The binder covers a largely helical surface on a bacterial DUF86 domain-containing protein, where a strip of hydrophobic side chains runs between charged and polar borders. It is a 79-residue minibinder that lays its second helix along this strip, with the following loop and third helix reaching the margins. All structures and binding outcomes described here come from computation, and none from experiment.

Target sequence: MKPGPDADRVYLAHMLECIARIDEYVEGDEGKFRSSRLIQDAVIRNLQTLAESSQRLSEVIKAGESQVPWRAISGFRNILVHDYLGVDVDSVWQVVKRELPPLQAALARMRGEKQGTTVGQK

Starting binder sequence: SEEDLKDLEEMEKLIESEGVTNMIVTWFFIFVKLQVKNGLRASLKDLRHIEWDVKASDPKMYKPMKKNFKAAEKVIKAQ

Co-folded model of the target and the binder:
């Protein structure tokens, strides 16, 4: 992979898109998520793609967000690919509900975007 | 195993009550929980790196989480 901000920008955009799709599917509705295998499968697929994209980010850009557990996200991808039968609905929901929002904020910072409603000079 | 599961519940409640937002702690706890609860594949090398990251990032939260790492180690060694 050619190192540089263009390659990293593509993978960051893919990760943010995966998060946006997960948010669209569940809309914060735990009951909907728990009762629908279709939604669960769609969420798991997007989590897998998100984690795979994170593995392609350069070490340089990852160093800028050392609070992100890049090793855990990579390990989660391996679980989703190879041991998905052992991944319970509660753990997936915990990732979606509690972990994706702060990850989304970190990814936005890495793209040079600020989380919030204000754009431009303050 | 039953005691280990109770330890996981206690740690989860502690993370919530302390208002922990450190992703190193919260993501790695999920990883450790999956190891203990579901017996998922992992290497001892990966577990030790995760343990070191948690200890370095949040020694206060690492202290009670240490027994969860020991439980995960037992599961990995039994594989």
């Amino acid at each position: 992979m050619k190192p540089g901000p263009d390659a990293d920008r593509v993978y960051l955009a893919h990760m943010l898109e995966c998060i946006a799709r997960i948010d669209e599917y569940v809309e914060g509705d735990e009951g909907k998520f728990r009762s629908s295998r279709l939604i669960q499968d769609a969420v798991i697929r997007n989590l897998q793609t998100l984690a795979e994209s994170s593995q392609r980010l350069s070490e340089v850009i990852k160093a800028g967000e050392s609070q992100v557990p890049w090793r855990a996200i990579s390990g989660f991808r391996n679980i989703l690919v190879h041991d998905y039968l052992g991944v319970d609905v509660d753990s997936v929901w915990q990732v979606v509900k509690r972990e994706l929002p702060p990850l989304q904020a970190a990814l936005a910072r890495m793209r040079g975007e600020k989380q919030g409603t204000t754009v431009g000079q303050k | 195993s039953e005691e280990d599961l109770k330890d996981l519940e206690e740690m989860e409640k502690l993370i919530e009550s302390e208002g922990v937002t450190n992703m190193i702690v919260t993501w790695f706890f999920i990883f450790v929980k999956l190891q203990v609860k579901n017996g998922l594949r992992a290497s001892l090398k990966d577990l030790r790196h995760i343990e070191w990251d948690v200890k370095a990032s949040d020694p206060k939260m690492y202290k009670p989480m240490k027994k969860n790492f020991k439980a995960a180690e037992k599961v990995i060694k039994a594989q």

Each mutant is made from the current lead, initially the starting binder, and compared with it.

The mutant with tyrosine in place of Asn22 shows far poorer predicted binding. Asn22 lies in a binder loop and only grazes target Gln67. The mutant has no reliable pose, and so light an original contact does not explain the loss.

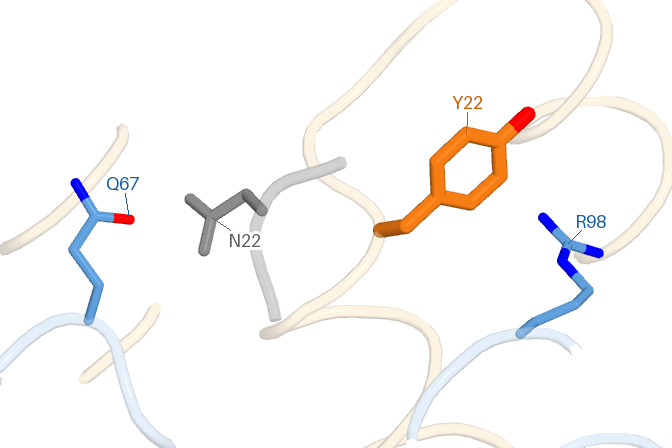
Tyrosine (orange) in place of Asn22 (gray), overlaid on the earlier pose, with target Gln67 and Arg98 (blue). Dashes in these pictures mark polar contacts in a single prediction; the text goes by what most predictions agree on, which may be fewer bonds.

Once alanine is introduced in place of His49, the modelled interaction persists essentially unaltered. Both side chains rest against target Arg71 from the third helix, which suggests that the imidazole ring adds little. The current lead keeps histidine.

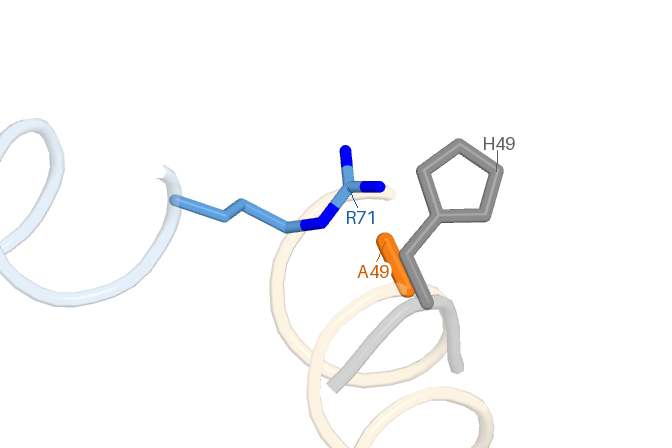
Alanine in place of His49, beside target Arg71.

The binder is given tyrosine in place of Leu34. What follows for predicted binding is severe impairment. Leucine, on the second helix, fits against target Phe76 and Ser91, whereas the mutant cannot be placed with confidence. A long, rigid phenol may be too much for this space.

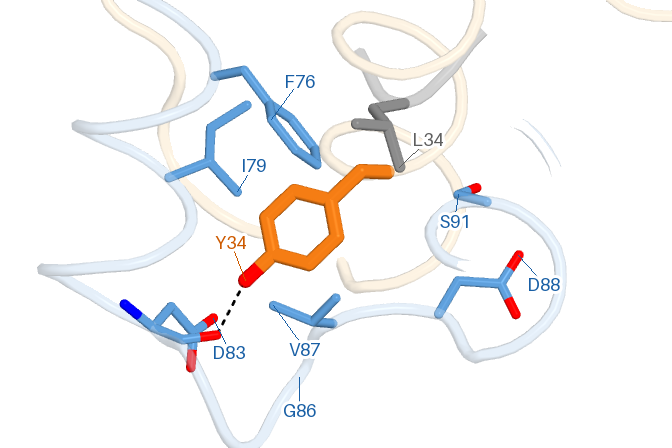
Tyrosine in place of Leu34, near target Phe76, Ile79 and Ser91.

The mutant with lysine in place of Glu18 shows about the same computed binding. Neither residue makes a lasting target contact from this first-helix position, which probably explains why a charge reversal is tolerated. The edit is not retained.

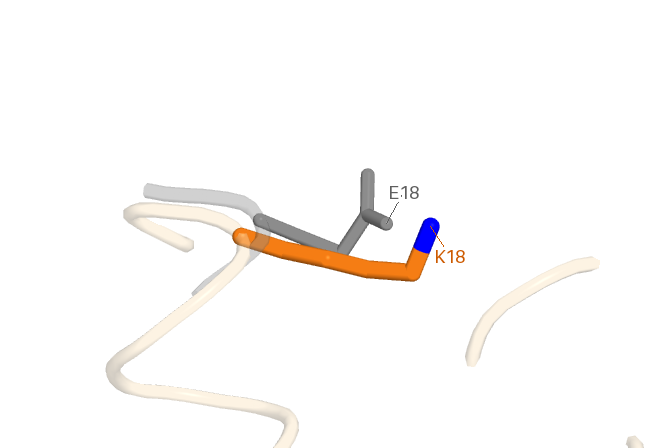
Lysine in place of Glu18, with no target residue near enough to draw.

With phenylalanine in place of Met23, the predicted interaction weakens sharply. Methionine nestles among target Val68, Pro69, Pro102 and Leu103 at the start of the binder's second helix. No dependable pose emerges for the mutant, and a flat ring may be unable to follow contours that suit a flexible thioether.

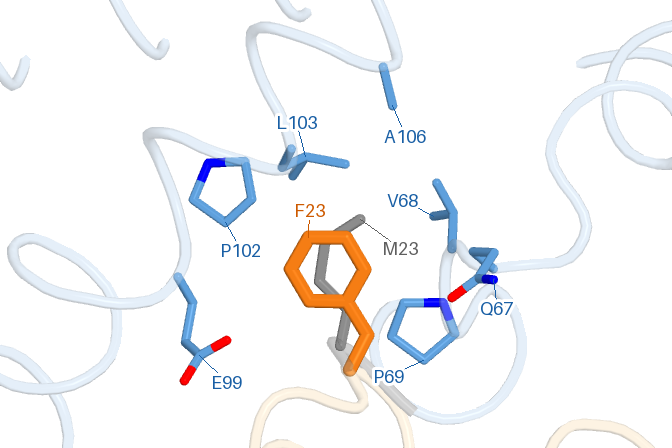
Phenylalanine in place of Met23, overlaid on the earlier pose, among target Val68, Pro69, Pro102 and Leu103.

Histidine is put in place of Leu34, and the predicted result is impairment. Leucine's fit against target Phe76 and Ser91 again gives way to an uncertain pose. Histidine costs less than the larger tyrosine, consistent with a site that accommodates rings poorly.

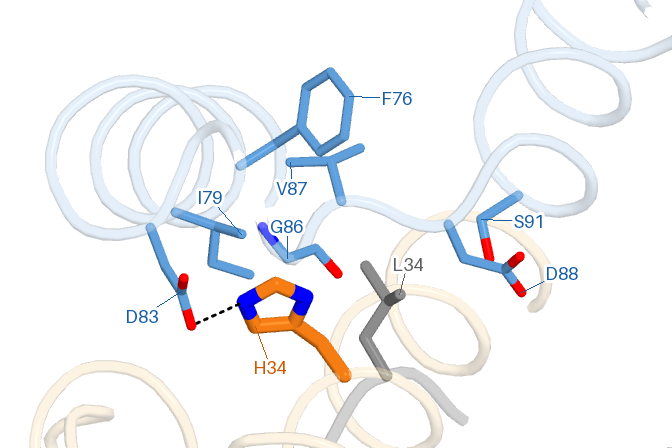
Histidine in place of Leu34, near target Phe76, Ile79 and Ser91.

The mutant with isoleucine in place of Gln35 shows far better predicted binding and becomes the current lead. Glutamine has no steady partner from this second-helix position, and isoleucine only brushes target Ile79. Around it, however, binder Leu34 gains contact with target Ile79, Leu40 with target Val87, and Arg41 with target His82, while binder Phe28 leaves target Pro69, Arg71 and Ala72. The benefit may come from a resettling of the interface more than from isoleucine's own contact.

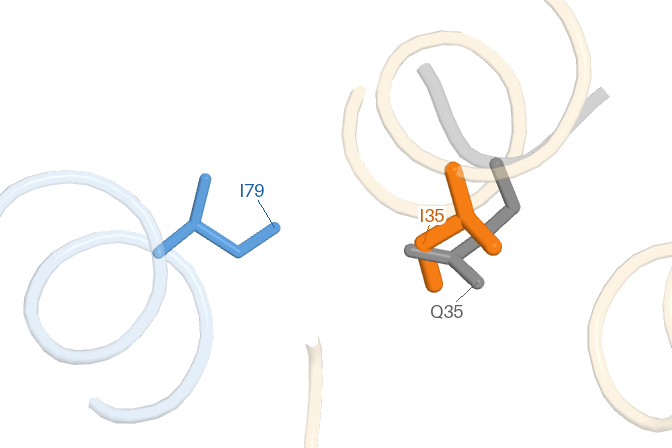
Isoleucine in place of Gln35, beside target Ile79.

Once tryptophan stands in place of Ile24, the computed interaction weakens. Isoleucine, early in the second helix, lies against target Gln67 and Pro69. Tryptophan keeps both, reaches target Val68 and forms a hydrogen bond to the backbone of target Ser66. These added contacts leave the decline unexplained, and isoleucine stays.

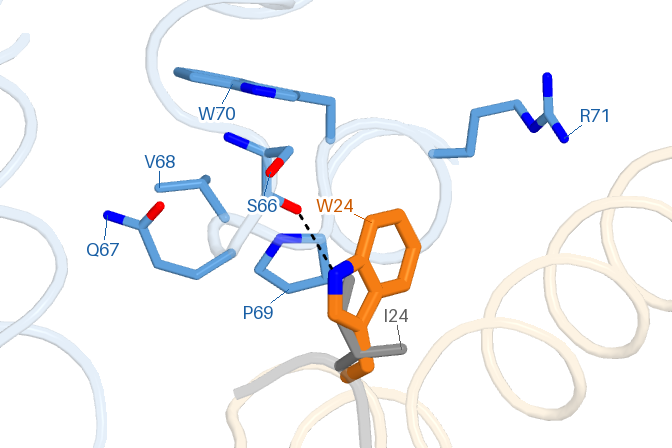
Tryptophan in place of Ile24, along target Ser66, Gln67, Val68 and Pro69.

The binder receives valine in place of Trp27. A large loss of predicted binding follows. From the second helix, tryptophan spans target Pro69, Ile73, Phe76, Val95 and Glu99, also donating a hydrogen bond to that glutamate. The mutant finds no convincing pose, presumably because valine can neither cover this broad patch nor supply the bond.

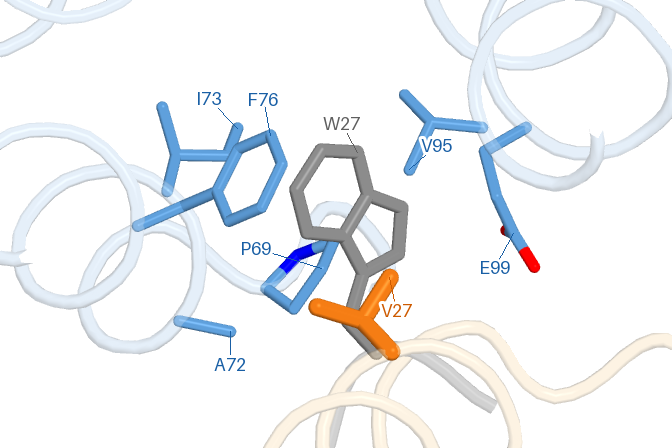
Valine in place of Trp27, facing target Pro69, Ile73, Phe76, Val95 and Glu99.

The mutant with histidine in place of Trp27 shows much poorer modelled binding, and its pose is also unresolved. Histidine offers an aromatic ring and a hydrogen-bond donor, but on a smaller frame. Together with valine, it suggests that the site needs the full reach of the indole.

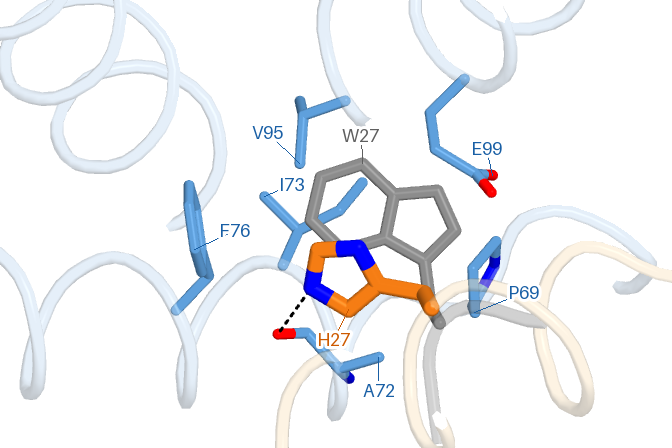
Histidine in place of Trp27, facing target Pro69, Ile73, Phe76, Val95 and Glu99.

When alanine is introduced in place of Phe28, the predicted interaction strengthens. In the current lead this second-helix ring no longer holds a steady target contact, and alanine merely skims target Ala72. Shedding idle bulk for a residue that favors helices may help, although the contacts do not establish a cause. This mutant, which also carries Ile35, becomes the current lead.

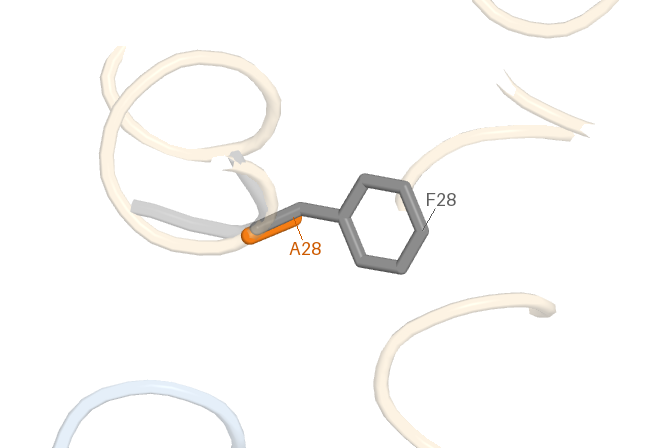
Alanine in place of Phe28, with no target residue near enough to draw.

The binder takes asparagine in place of Leu40, with no net effect on computed binding. This loop leucine touches target Ile79, Asp83, Gly86 and Val87. Asparagine still meets the first two and hydrogen-bonds to Asp83 and the Gly86 backbone. Among other shifts, binder Asn38 loses its hydrogen bonds to target Gly86 and Asp88, so gains and losses may cancel. Leucine is kept.

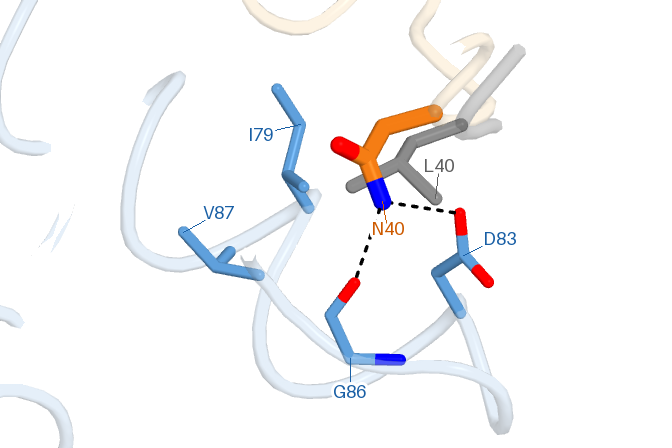
Asparagine in place of Leu40, near target Ile79, Asp83, Gly86 and Val87.

The mutant with glutamate in place of His49 shows essentially unchanged predicted binding and is set aside. Like histidine, glutamate leans on target Arg71, and binder Asp53 now packs there too. Despite their opposite charges, the glutamate and arginine form no salt bridge in the model.

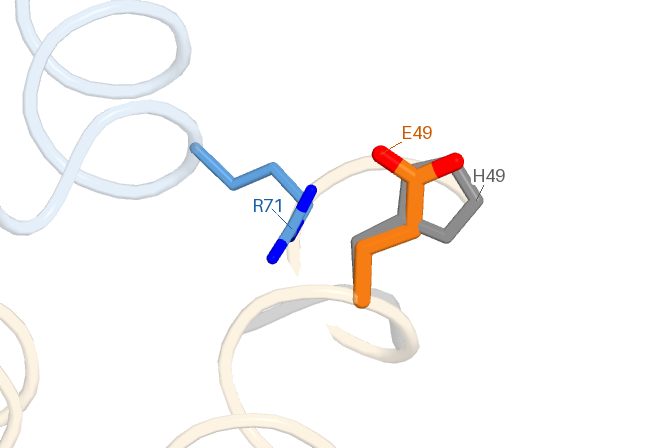
Glutamate in place of His49, beside target Arg71.

Once leucine is introduced in place of Asp53, the modelled interaction weakens greatly. Aspartate forms a salt bridge from the third helix to target Arg71, which the uncharged leucine scarcely reaches. Binder Asp46 takes up a bridge to that arginine but leaves target Gly75, and binder Arg41 parts from target His82. The location of the charge pair appears to matter, since the substitute does not compensate.

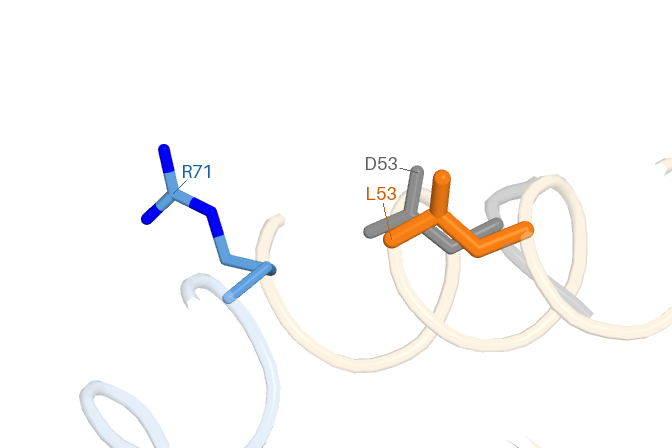
Leucine in place of Asp53, beside target Arg71.

The current lead, now bearing Ile35 and Ala28, is given alanine in place of His49. No appreciable change in predicted binding follows, and histidine remains. Contact with target Arg71 survives as it did in the starting binder, so this position seems undemanding in either setting.

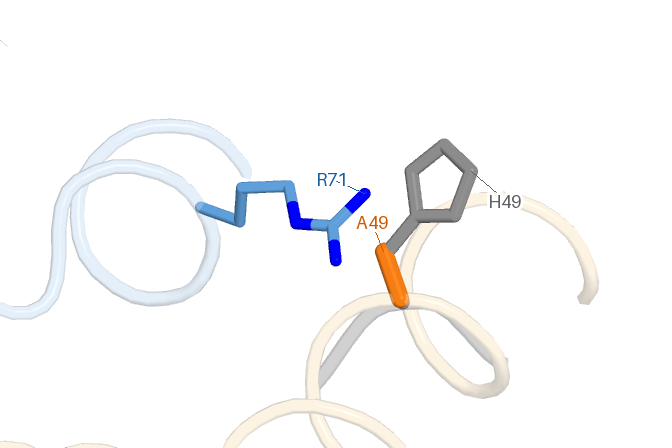
Alanine in place of His49, with target Arg71.

The mutant with glutamine in place of Leu34 shows comparable predicted binding. Here leucine lies against target Phe76 and Ile79, while glutamine keeps Ile79 and hydrogen-bonds to target Asp88 and Ser91. Bonds from binder Lys33 to target Gln94 and from binder Asn38 to target Gly86 are lost. Leucine stays, but tolerance of a flexible amide suggests that shape, more than polarity, counts against tyrosine and histidine.

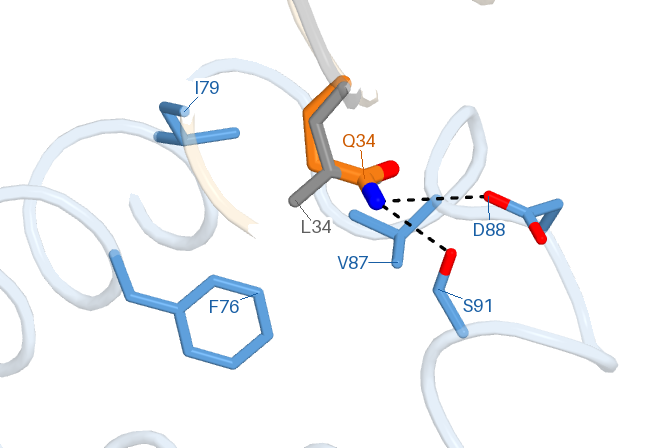
Glutamine in place of Leu34, among target Phe76, Ile79, Asp88 and Ser91.

With threonine in place of Asp46, the computed interaction becomes far weaker. This third-helix aspartate sits against target Gly75 and hydrogen-bonds to target Asn78. Threonine loses the bond and hardly meets the glycine, while binder Ile30, Asn38 and Arg41 also give up interactions. A short, branched side chain may be unable to replace the carboxylate in seating this edge.

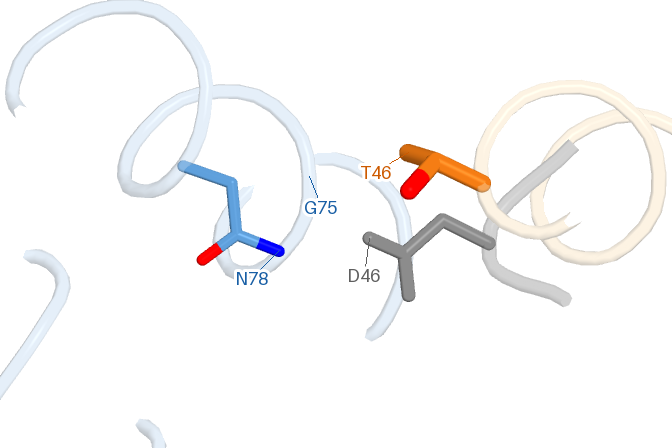
Threonine in place of Asp46, near target Gly75 and Asn78.

Lysine is put in place of Arg41, with little net effect on predicted binding. The loop arginine rests on target His82 and bonds through its own backbone to target Asp83, whereas lysine only brushes target Ile79. Those arginine contacts appear dispensable, though the edit is not carried forward.

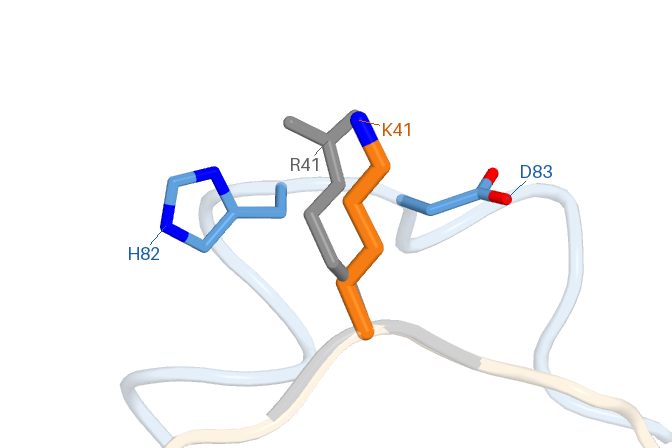
Lysine in place of Arg41, near target His82 and Asp83.

The mutant with phenylalanine in place of Asn38 shows roughly unchanged modelled binding. At the end of the second helix, asparagine hydrogen-bonds to target Asp88 and the backbone of target Gly86. The ring instead lies against Asp88, and binder Ile30 loses touch with target Val95. Packing may offset the missing bonds, and the current lead stands.

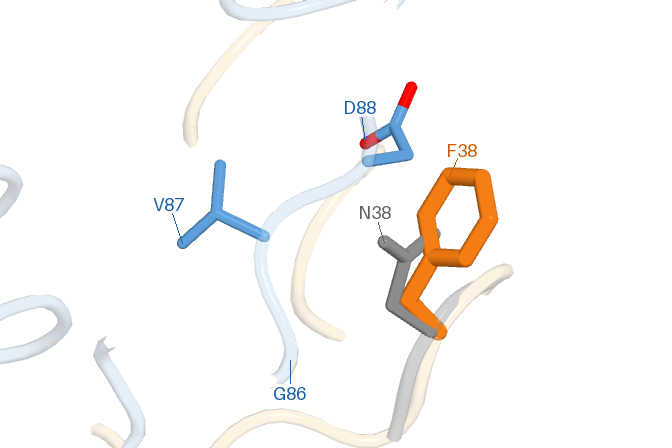
Phenylalanine in place of Asn38, near target Gly86, Val87 and Asp88.

The best design of the series carries isoleucine in place of Gln35 and alanine in place of Phe28. It has a confidently modelled interface and is predicted to bind far better than the starting binder.

Final binder sequence: SEEDLKDLEEMEKLIESEGVTNMIVTWAFIFVKLIVKNGLRASLKDLRHIEWDVKASDPKMYKPMKKNFKAAEKVIKAQ

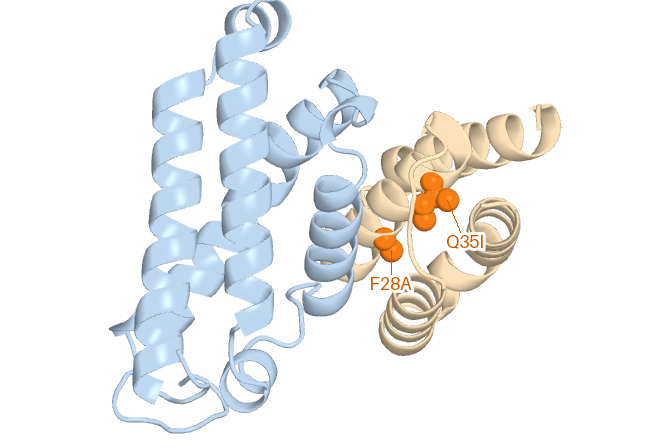
The final complex, with the target pale blue, the binder pale orange, and binder Ala28 and Ile35 as orange spheres.

Against this target, the predictions favor a helix with closely fitted hydrophobic side chains: a flexible methionine at binder position 23, isoleucine at 24, and tryptophan at 27 stretching between target Pro69, Phe76 and Glu99. Position 34 accepts leucine or glutamine. Isoleucine is preferred at 35, near target Ile79, and in its presence alanine is preferred at 28. On the third helix, the predictions favor aspartates at 46 and 53, facing target Asn78 and Arg71 respectively.

Binder positions 18, 38, 40, 41 and 49 tolerate the alternatives tried. The computed results argue against shrinking Trp27, exchanging either aspartate for the neutral residue tested, or introducing aromatic rings at 22, 23, 24 and 34, even where a ring adds contacts.